The starting design was a 94-residue helical minibinder against Blc, an outer membrane lipoprotein from Pseudomonadota.

Target sequence: MTGAARMFPGIRVALLATAGGLMLAGCTGAPSGVDPVEGFDADRYMGEWYSVKRLDHRFERGLTDVSAEYWSREDGRVGVRNHGYDPDAGEWQEIEGTARFQGEPEVASLTVTFTWPIRGGYHVIALDEAEYQWAMVSGPTRGYLWILSREPDLEQVVLDDLIQKAGALGFEVEELQRVEHGVAPSR

Starting binder sequence: DNNSMIDFLLKRLTLEEFKEFMTQQMESYFEELRQKIESGEMDAEDLAKAKANAEQAMKQYMEKYGKDEKIRKILIKLYAFMESEFAKLEKLLQ

Folding the sequences together gives this model.
């Protein structure tokens, strides 16, 4: 799916198929050359995160007020609850899942499982190490990128720096789209 | 858990797009299992557990969504694909 679904107006689906299946594929690891942060403190990362910018995928296309909530589970996994508002339908959308670290918990590389067979890679590739107020997350390919913040906005200087970093890593930053907040009624 | 992801997909995708997406996810899943089997990371007991989990999930999808005839037809095809792929992996471990 990903930004690779970028097509001329009027064309709907195409992308889909190609992305994840083919390569060395079936992997939930980070894209080659894209390194998850180390020294990760999962307890500090828990709580609510708002999506500020994203590469626009057909699943999230048109959704506003996009956020996620993470929490530590007693079994060592991370609970995941994603939210997004669909203004055309006038509805909230909610997706639940769980995440597991792919290796050491101090390396921010996780597998999120939603329901069989759907799972994705979640790799924190930039992080506010001092206060955990913002993060940048890669999926399993360069078609999946999110810039996250504890607030529904982010200081422009920080946002510009993250965009520059993503561009240097080969993400299609010109395709990043702002996520609007404040559109939905209270949940 | 409550199949929130499947509900989301059915709301956001056409049925053809849903079938394509699920097929791709299954292809990716089975390729990962193949790699684990070939590396020795997964043995026959592991594969049997994975198969039981996948079969349970597909039965739950059929129970929840199979009242819609078009969705039921898709799920039947996905189940057949799943069975075929597990059979190939079981043979690989023999």
């Amino acid at each position: 799916m990903t930004g690779a679904a970028r097509m001329f107006p009027g064309i709907r689906v195409a992308l889909l198929a190609t992305a994840g299946g083919l390569m060395l594929a079936g992997c939930t690891g980070a894209p080659s050359g894209v390194d998850p942060v180390e020294g990760f403190d999962a307890d500090r990362y828990m709580g609510e995160w708002y999506s500020v910018k994203r590469l626009d995928h057909r699943f999230e296309r048109g959704l506003t007020d996009v956020s996620a909530e993470y929490w530590s589970r007693e079994d060592g996994r991370v609970g995941v609850r994603n939210h997004g508002y669909d203004p055309d339908a006038g509805e909230w959308q909610e997706i639940e899942g769980t995440a597991r670290f792919q290796g050491e918990p101090e390396v921010a590389s996780l597998t999120v499982t939603f329901t069989w067979p759907i799972r994705g890679g979640y790799h924190v590739i930039a992080l506010d190490e001092a206060e955990y107020q913002w993060a940048m997350v890669s999926g399993p390919t360069r078609g999946y990128l999110w810039i996250l913040s504890r607030e529904p906005d982010l200081e422009q200087v920080v946002l510009d720096d993250l965009i520059q970093k993503a561009g240097a890593l080969g993400f299609e930053v010109e395709e990043l789209q702002r996520v609007e907040h404040g559109v939905a009624p209270s949940r | 858990d409550n199949n929130s992801m499947i509900d989301f997909l059915l709301k956001r995708l056409t049925l053809e797009e849903f079938k394509e997406f699920m097929t791709q996810q299954m292809e990716s899943y089975f390729e990962e299992l193949r790699q684990k089997i070939e590396s020795g990371e997964m043995d026959a007991e592991d594969l049997a557990k994975a198969k039981a989990n996948a079969e349970q999930a597909m039965k739950q999808y059929m129970e929840k969504y199979g009242k819609d005839e078009k969705i039921r037809k898709i799920l039947i095809k996905l189940y057949a694909f799943m069975e075929s792929e597990f059979a190939k992996l079981e043979k690989l471990l023999q």

All structures and binding effects here were model predictions, and experiments might show something different.

The binder gripped in two places. On its first helix, Phe8 sat among the target's Phe59, Leu63, Gln93 and Ile95, with Ser4 and Arg12 making polar contacts on either side. Its other helices gathered around the target's Trp116, Pro117 and Ile118. Each round mutated the baseline, meaning the best design so far, and every mutation named below was in the binder.

## Round 1: Asn53 to His

For Asn53 to His, predicted binding was about steady. In helix 3, the asparagine had only grazed the target's Trp116, while the histidine ring rested against it. The fuller contact brought no clear gain, so the baseline stayed.

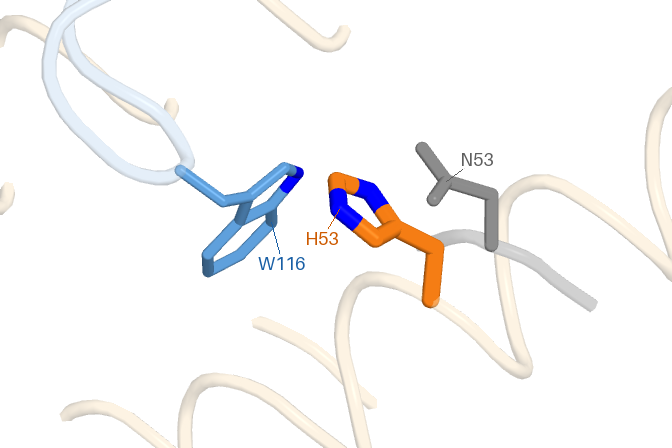
Asn53 to His beside the target's Trp116, with the old side chain gray, the new one orange and the target blue. Each close-up shows one of several predicted models, with close polar atoms joined by dashes; some don't hold up in repeat predictions, and the text doesn't count them.

## Round 2: Leu9 to His

Leu9 to His made the binder a weaker predicted partner than the baseline. The leucine had leaned on the target's Phe59, whereas histidine only brushed the target's Ile118. The binder moved, loosening its Phe8 contacts and losing its Ser4 hydrogen bond. A polar ring probably suited this greasy spot poorly.

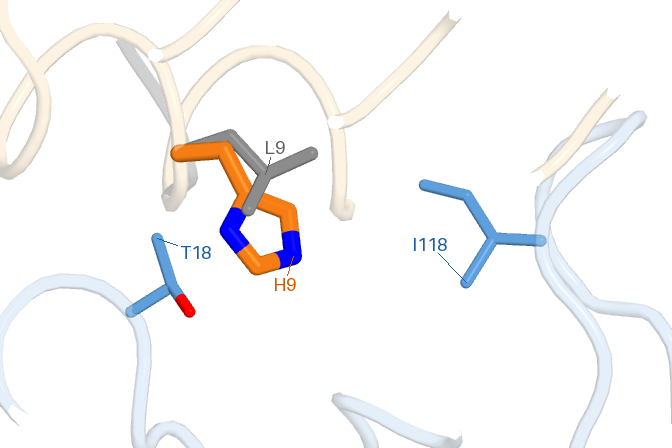
Leu9 to His with the target's Thr18 and Ile118, the old binder overlaid on the new pose.

## Round 3: Ser4 to Trp, Arg12 to Phe, Glu32 to Gln

The modelled effect of these three mutations was negative. Ser4 had hydrogen bonded to the backbone of the target's Glu96. Arg12 had bonded to the backbone of the target's Phe59 and Arg61 and formed a salt bridge with its Asp86. Neither aromatic replacement kept a lasting contact. Gln32 traded a salt bridge to the target's Arg119 for hydrogen bonds, and the binder repositioned. Losing polar anchors was a plausible cause, though no single mutation could be blamed.

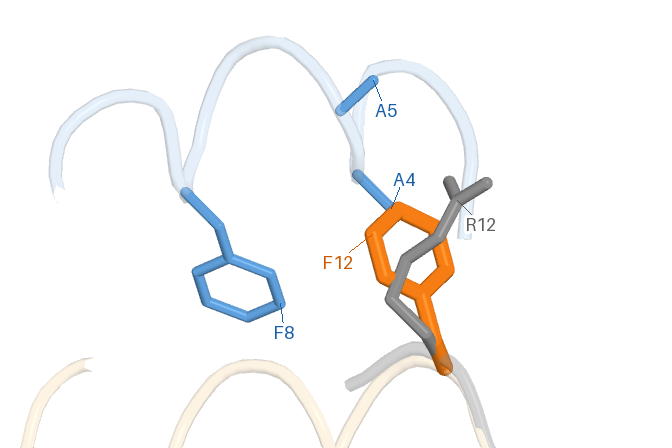
Arg12 to Phe with the target's Ala4, Ala5 and Phe8, the old binder overlaid on the new pose.

## Round 4: Gln24 to Asn

Carrying Gln24 to Asn, the binder was expected to attach about as firmly as before. The shorter helix 2 side chain gave up a faint touch on the target's Thr18, which apparently mattered little.

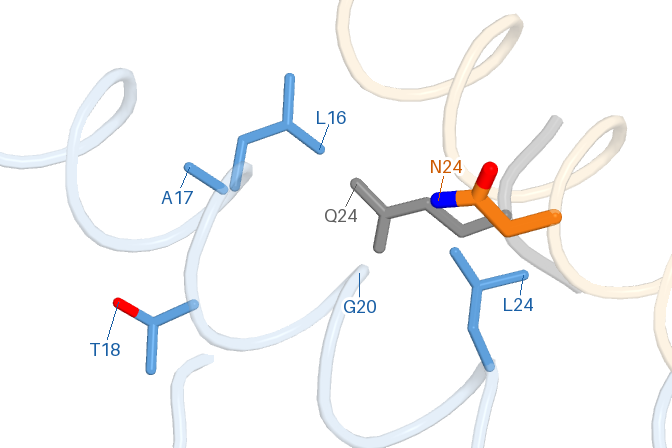
Gln24 to Asn with the target's Leu16, Ala17, Thr18, Gly20 and Leu24.

## Round 5: Glu31 to Ile

With Glu31 to Ile, computed binding held level. The glutamate had skimmed the target's Ala25, and the isoleucine found no regular partner, so its hydrophobic surface had little to offer.

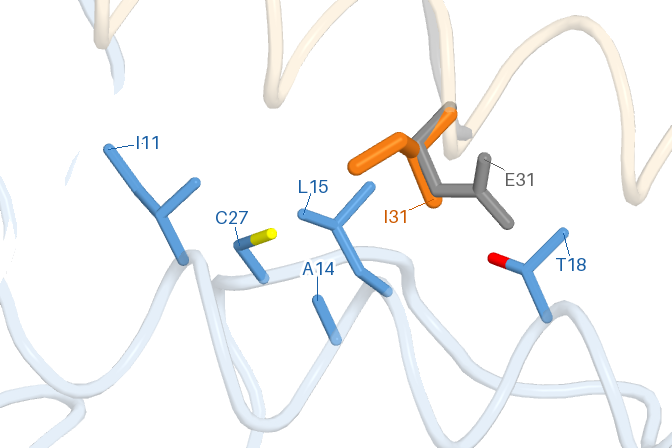
Glu31 to Ile with the target's Ile11, Ala14, Leu15, Thr18 and Cys27, the old binder overlaid on the new pose.

## Round 6: Gln35 to Ala

Gln35 to Ala left the binder about as potent as the baseline in the prediction. Trimming the side chain removed only glancing contacts with the target's Leu24 and Ala25, suggesting that this part of helix 2 was peripheral.

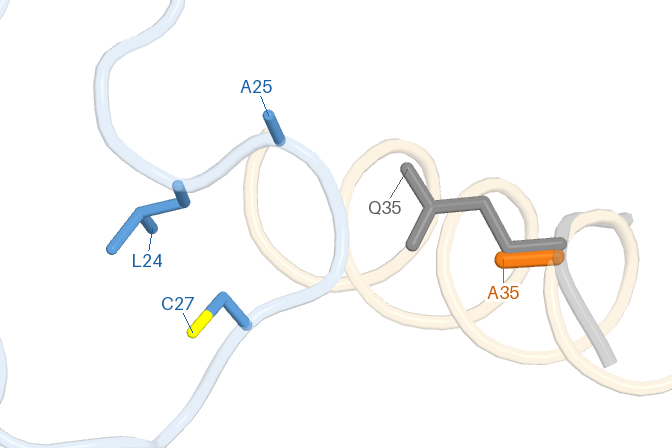
Gln35 to Ala with the target's Leu24, Ala25 and Cys27.

## Round 7: Asn53 to Ile

The predicted effect of Asn53 to Ile was neutral. Isoleucine lost the light touch on the target's Trp116, and the binder's Met22 came off the target's Pro117. With histidine also neutral here, the position looked tolerant.

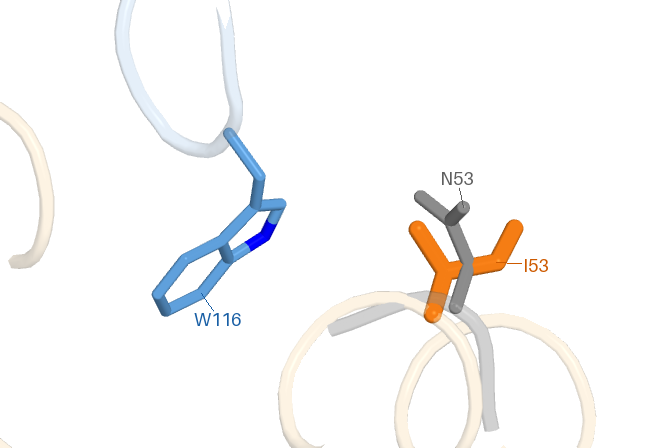
Asn53 to Ile beside the target's Trp116.

## Round 8: Phe8 to Tyr, Leu9 to Phe, Glu17 to Ile

With these three mutations, the binder was predicted to hold less firmly. Tyr8 lay against the target's Arg58 and Phe59, no longer reaching Leu63, Gln93 or Ile95. Position 9 switched from the target's Phe59 to Ile118, and position 17 let go of the target's Val13. The binder settled differently, losing its Ser4 bond and some Met5 packing. The bulkier rings may have dislodged helix 1, but their effects were not separated.

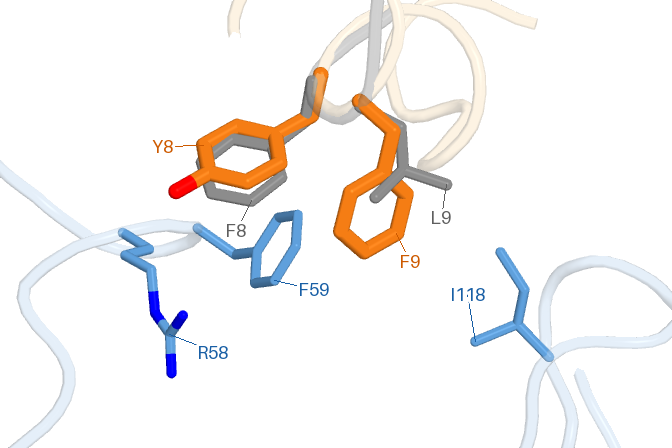
Phe8 to Tyr and Leu9 to Phe with the target's Arg58, Phe59 and Ile118, the old binder overlaid on the new pose.

## Round 9: Phe30 to Met

For Phe30 to Met, modelled binding was essentially unchanged. Methionine made slimmer contact with the target's Trp116 than the ring had, and the binder's Tyr29 lost its hydrogen bond to that tryptophan. The other surrounding side chains perhaps sufficed to hold it.

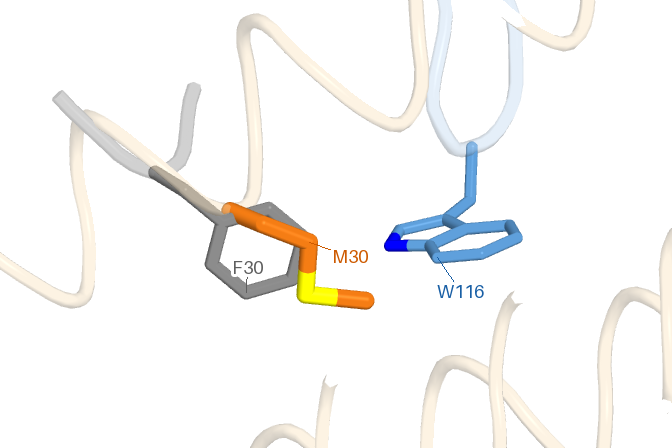
Phe30 to Met beside the target's Trp116.

## Round 10: Met22 to Phe

Met22 to Phe gave predicted potency similar to the baseline's. The methionine had covered the target's Pro117 and Ile118, while phenylalanine covered Trp116 and Pro117. The binder's Tyr29 again lost its hydrogen bond. One nonpolar contact seemed to substitute for another.

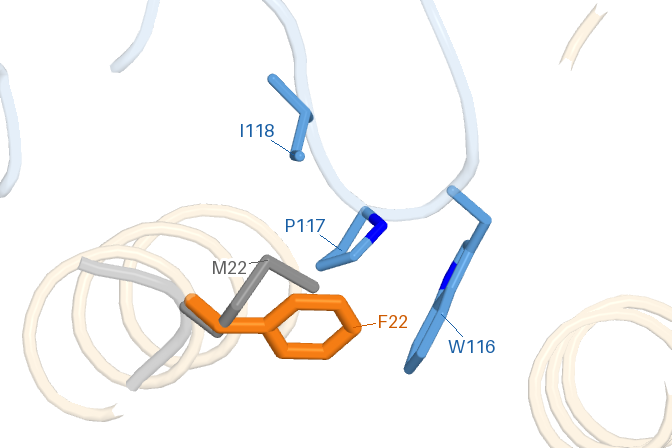
Met22 to Phe with the target's Trp116, Pro117 and Ile118.

## Round 11: Phe8 to Tyr

On its own, Phe8 to Tyr had a negative effect on computed binding. Tyrosine kept most of the ring's contacts and gained a hydrogen bond to the backbone of the target's Phe59, but lost Leu63. Meanwhile the binder's Arg12 lost its own bond to that backbone and its contact with Leu63. The hydroxyl probably competed with the arginine in a site that fitted plain phenylalanine well.

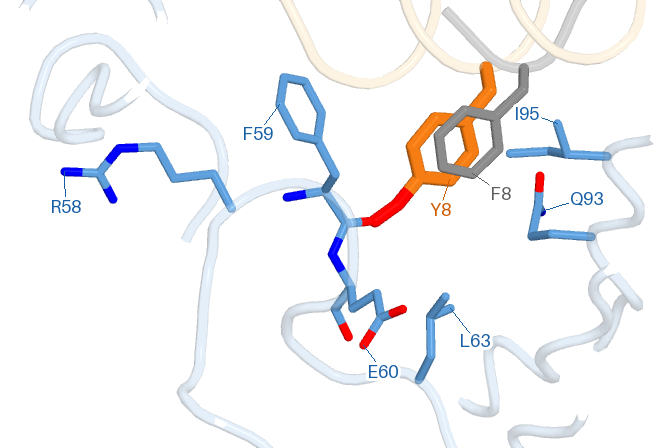
Phe8 to Tyr with the target's Arg58, Phe59, Glu60, Leu63, Gln93 and Ile95.

## Round 12: Phe8 to Ile, Arg12 to Asn, Tyr61 to Glu

Carrying this trio, the binder was expected to attach less firmly. Ile8 only just reached the target's Ile95, and Asn12 swapped the arginine's whole network for contact with the target's Ile11. Glu61 rested on the target's Thr115 without the tyrosine's hydrogen bonds to that residue and the Trp116 backbone. The binder moved as well. Both grips had changed, so the cost could not be assigned to one mutation.

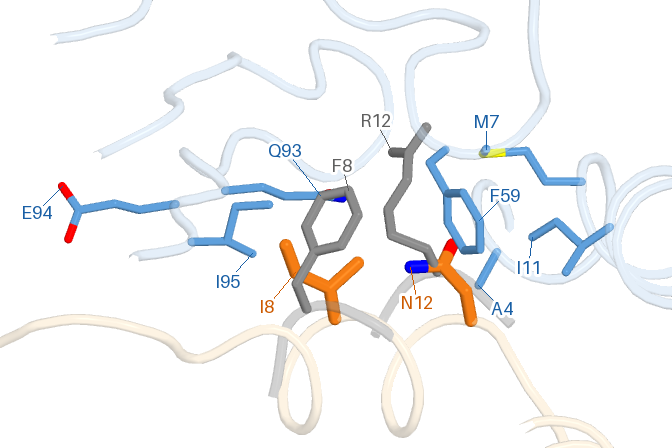
Arg12 to Asn and Phe8 to Ile with target residues including Ile11, Phe59, Gln93 and Ile95.

## Round 13: Phe8 to Thr, Tyr29 to Met, Glu32 to Met

For this combination, predicted binding was lower. Thr8 held none of the ring's contacts. Met29 kept the target's Pro117 but lost Trp116, and Met32 lay along the target's Arg119 with no salt bridge. In the altered pose, the binder's Ser4 and Arg12 lost their bonds to the target backbone. Vacating the Phe8 site likely contributed, although it was not tested alone.

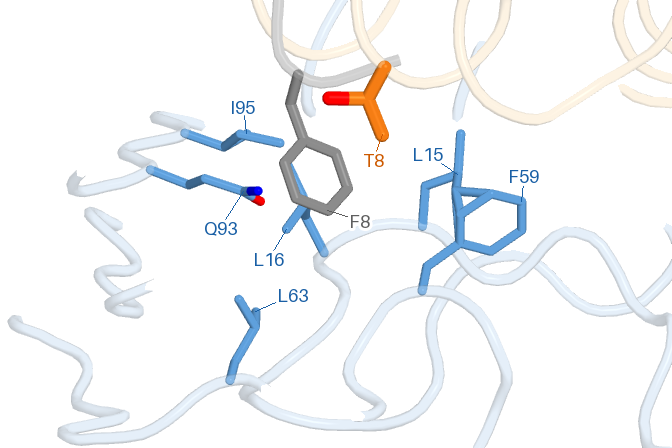
Phe8 to Thr with target residues including Phe59, Leu63, Gln93 and Ile95.

## Round 14: Asn3 to Leu

Asn3 to Leu made the binder more potent in the prediction, and this design became the baseline. In the loop before helix 1, the asparagine had had no consistent partner, while leucine lightly touched the target's Thr115. So faint a contact did not really explain the gain.

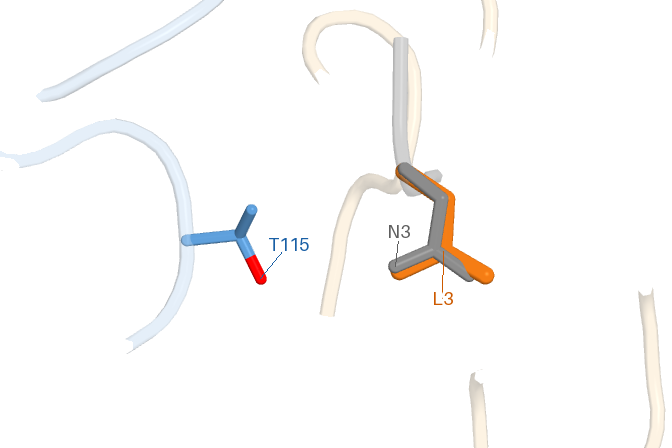
Asn3 to Leu beside the target's Thr115.

## Round 15: Ser4 to Asp

Against the Leu3 baseline, the modelled effect of Ser4 to Asp was negative. The hydrogen bond to the backbone of the target's Glu96 disappeared, leaving a graze on Glu94, and a new bond from the binder's Asn2 to the target's Phe114 backbone did not compensate. Like tryptophan earlier, aspartate seemed unable to replace the small hydroxyl, and its charge may also have been unwelcome between two target glutamates.

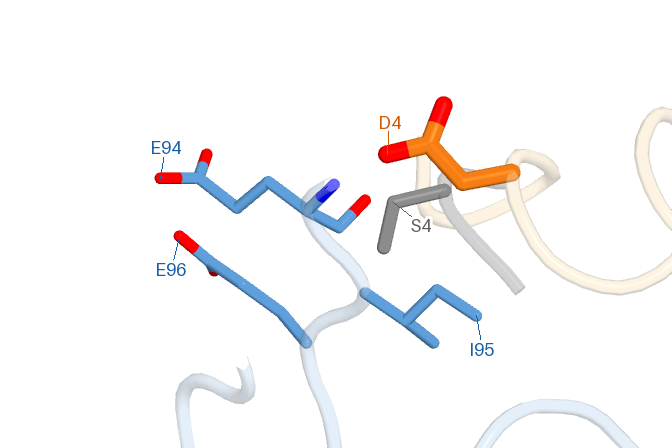
Ser4 to Asp with the target's Glu94, Ile95 and Glu96.

## Round 16: Gln24 to Glu, Gln25 to His, Asn53 to His

With these three mutations, the binder was predicted to attach more firmly, and they joined Leu3 in the baseline. Glu24 dropped the contact that glutamine had made with the target's Met23 in the Leu3 design. His25 reached the target's Ile118 as well as Pro117, and His53 again rested on Trp116. Broader coverage of that loop may have helped, but His53 alone had been neutral on the starting design, and the credit belonged to the set.

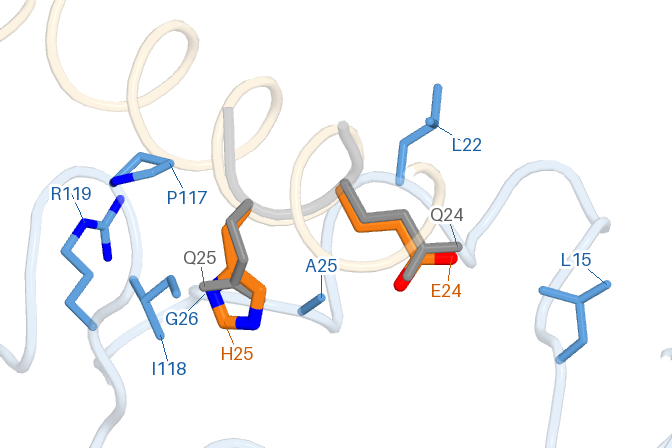
Gln25 to His and Gln24 to Glu with target residues including Gly26, Pro117, Ile118 and Arg119.

## Round 17: Thr14 to Ser

For Thr14 to Ser, computed binding stayed about the same. Neither residue in this binder loop engaged the target consistently, and the mutation was not kept.

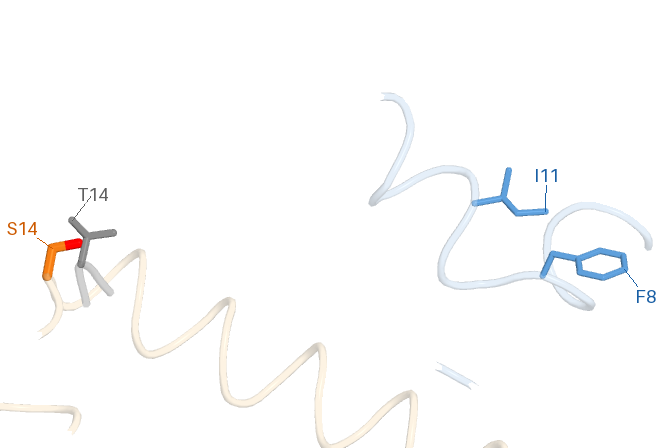
Thr14 to Ser with the target's Phe8 and Ile11.

## What the target wanted

The best design was the one from round 16, carrying Leu3, Glu24, His25 and His53. It had a confidently modelled interface and better predicted binding than the start.

Final binder sequence: DNLSMIDFLLKRLTLEEFKEFMTEHMESYFEELRQKIESGEMDAEDLAKAKAHAEQAMKQYMEKYGKDEKIRKILIKLYAFMESEFAKLEKLLQ

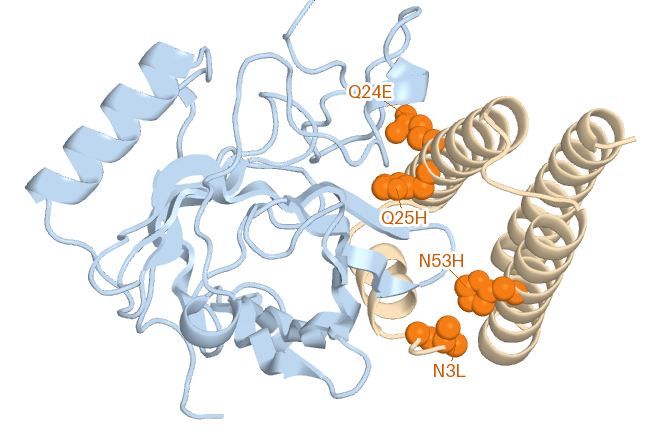
The final complex, with the target pale blue, the binder pale orange and the side chains that differ from the start as orange spheres.

On the binder's first helix, the predictions favored a small hydrogen bond donor at position 4, phenylalanine at 8 and leucine over histidine at 9. They also supported keeping Arg12, which bridged the target's backbone and Asp86, though it was only replaced in combinations. Leucine beat asparagine at 3 for unclear reasons.

Around the target's Trp116, Pro117 and Ile118, they favored a broad cover of rings and nonpolar side chains, supplied by binder positions 21, 22, 25, 26, 29, 30, 53, 54, 57, 58 and 82. The binder's Tyr61 added hydrogen bonds, and its Glu32 paired with the target's Arg119. Positions 22, 30 and 53 tolerated the swaps tried, and single changes at 14, 24, 31 and 35 made little difference.

The things to avoid were an acid at 4, an added hydroxyl at 8, a polar ring at 9, and combinations that stripped out anchors. Every mutation set that displaced the binder was predicted to bind worse.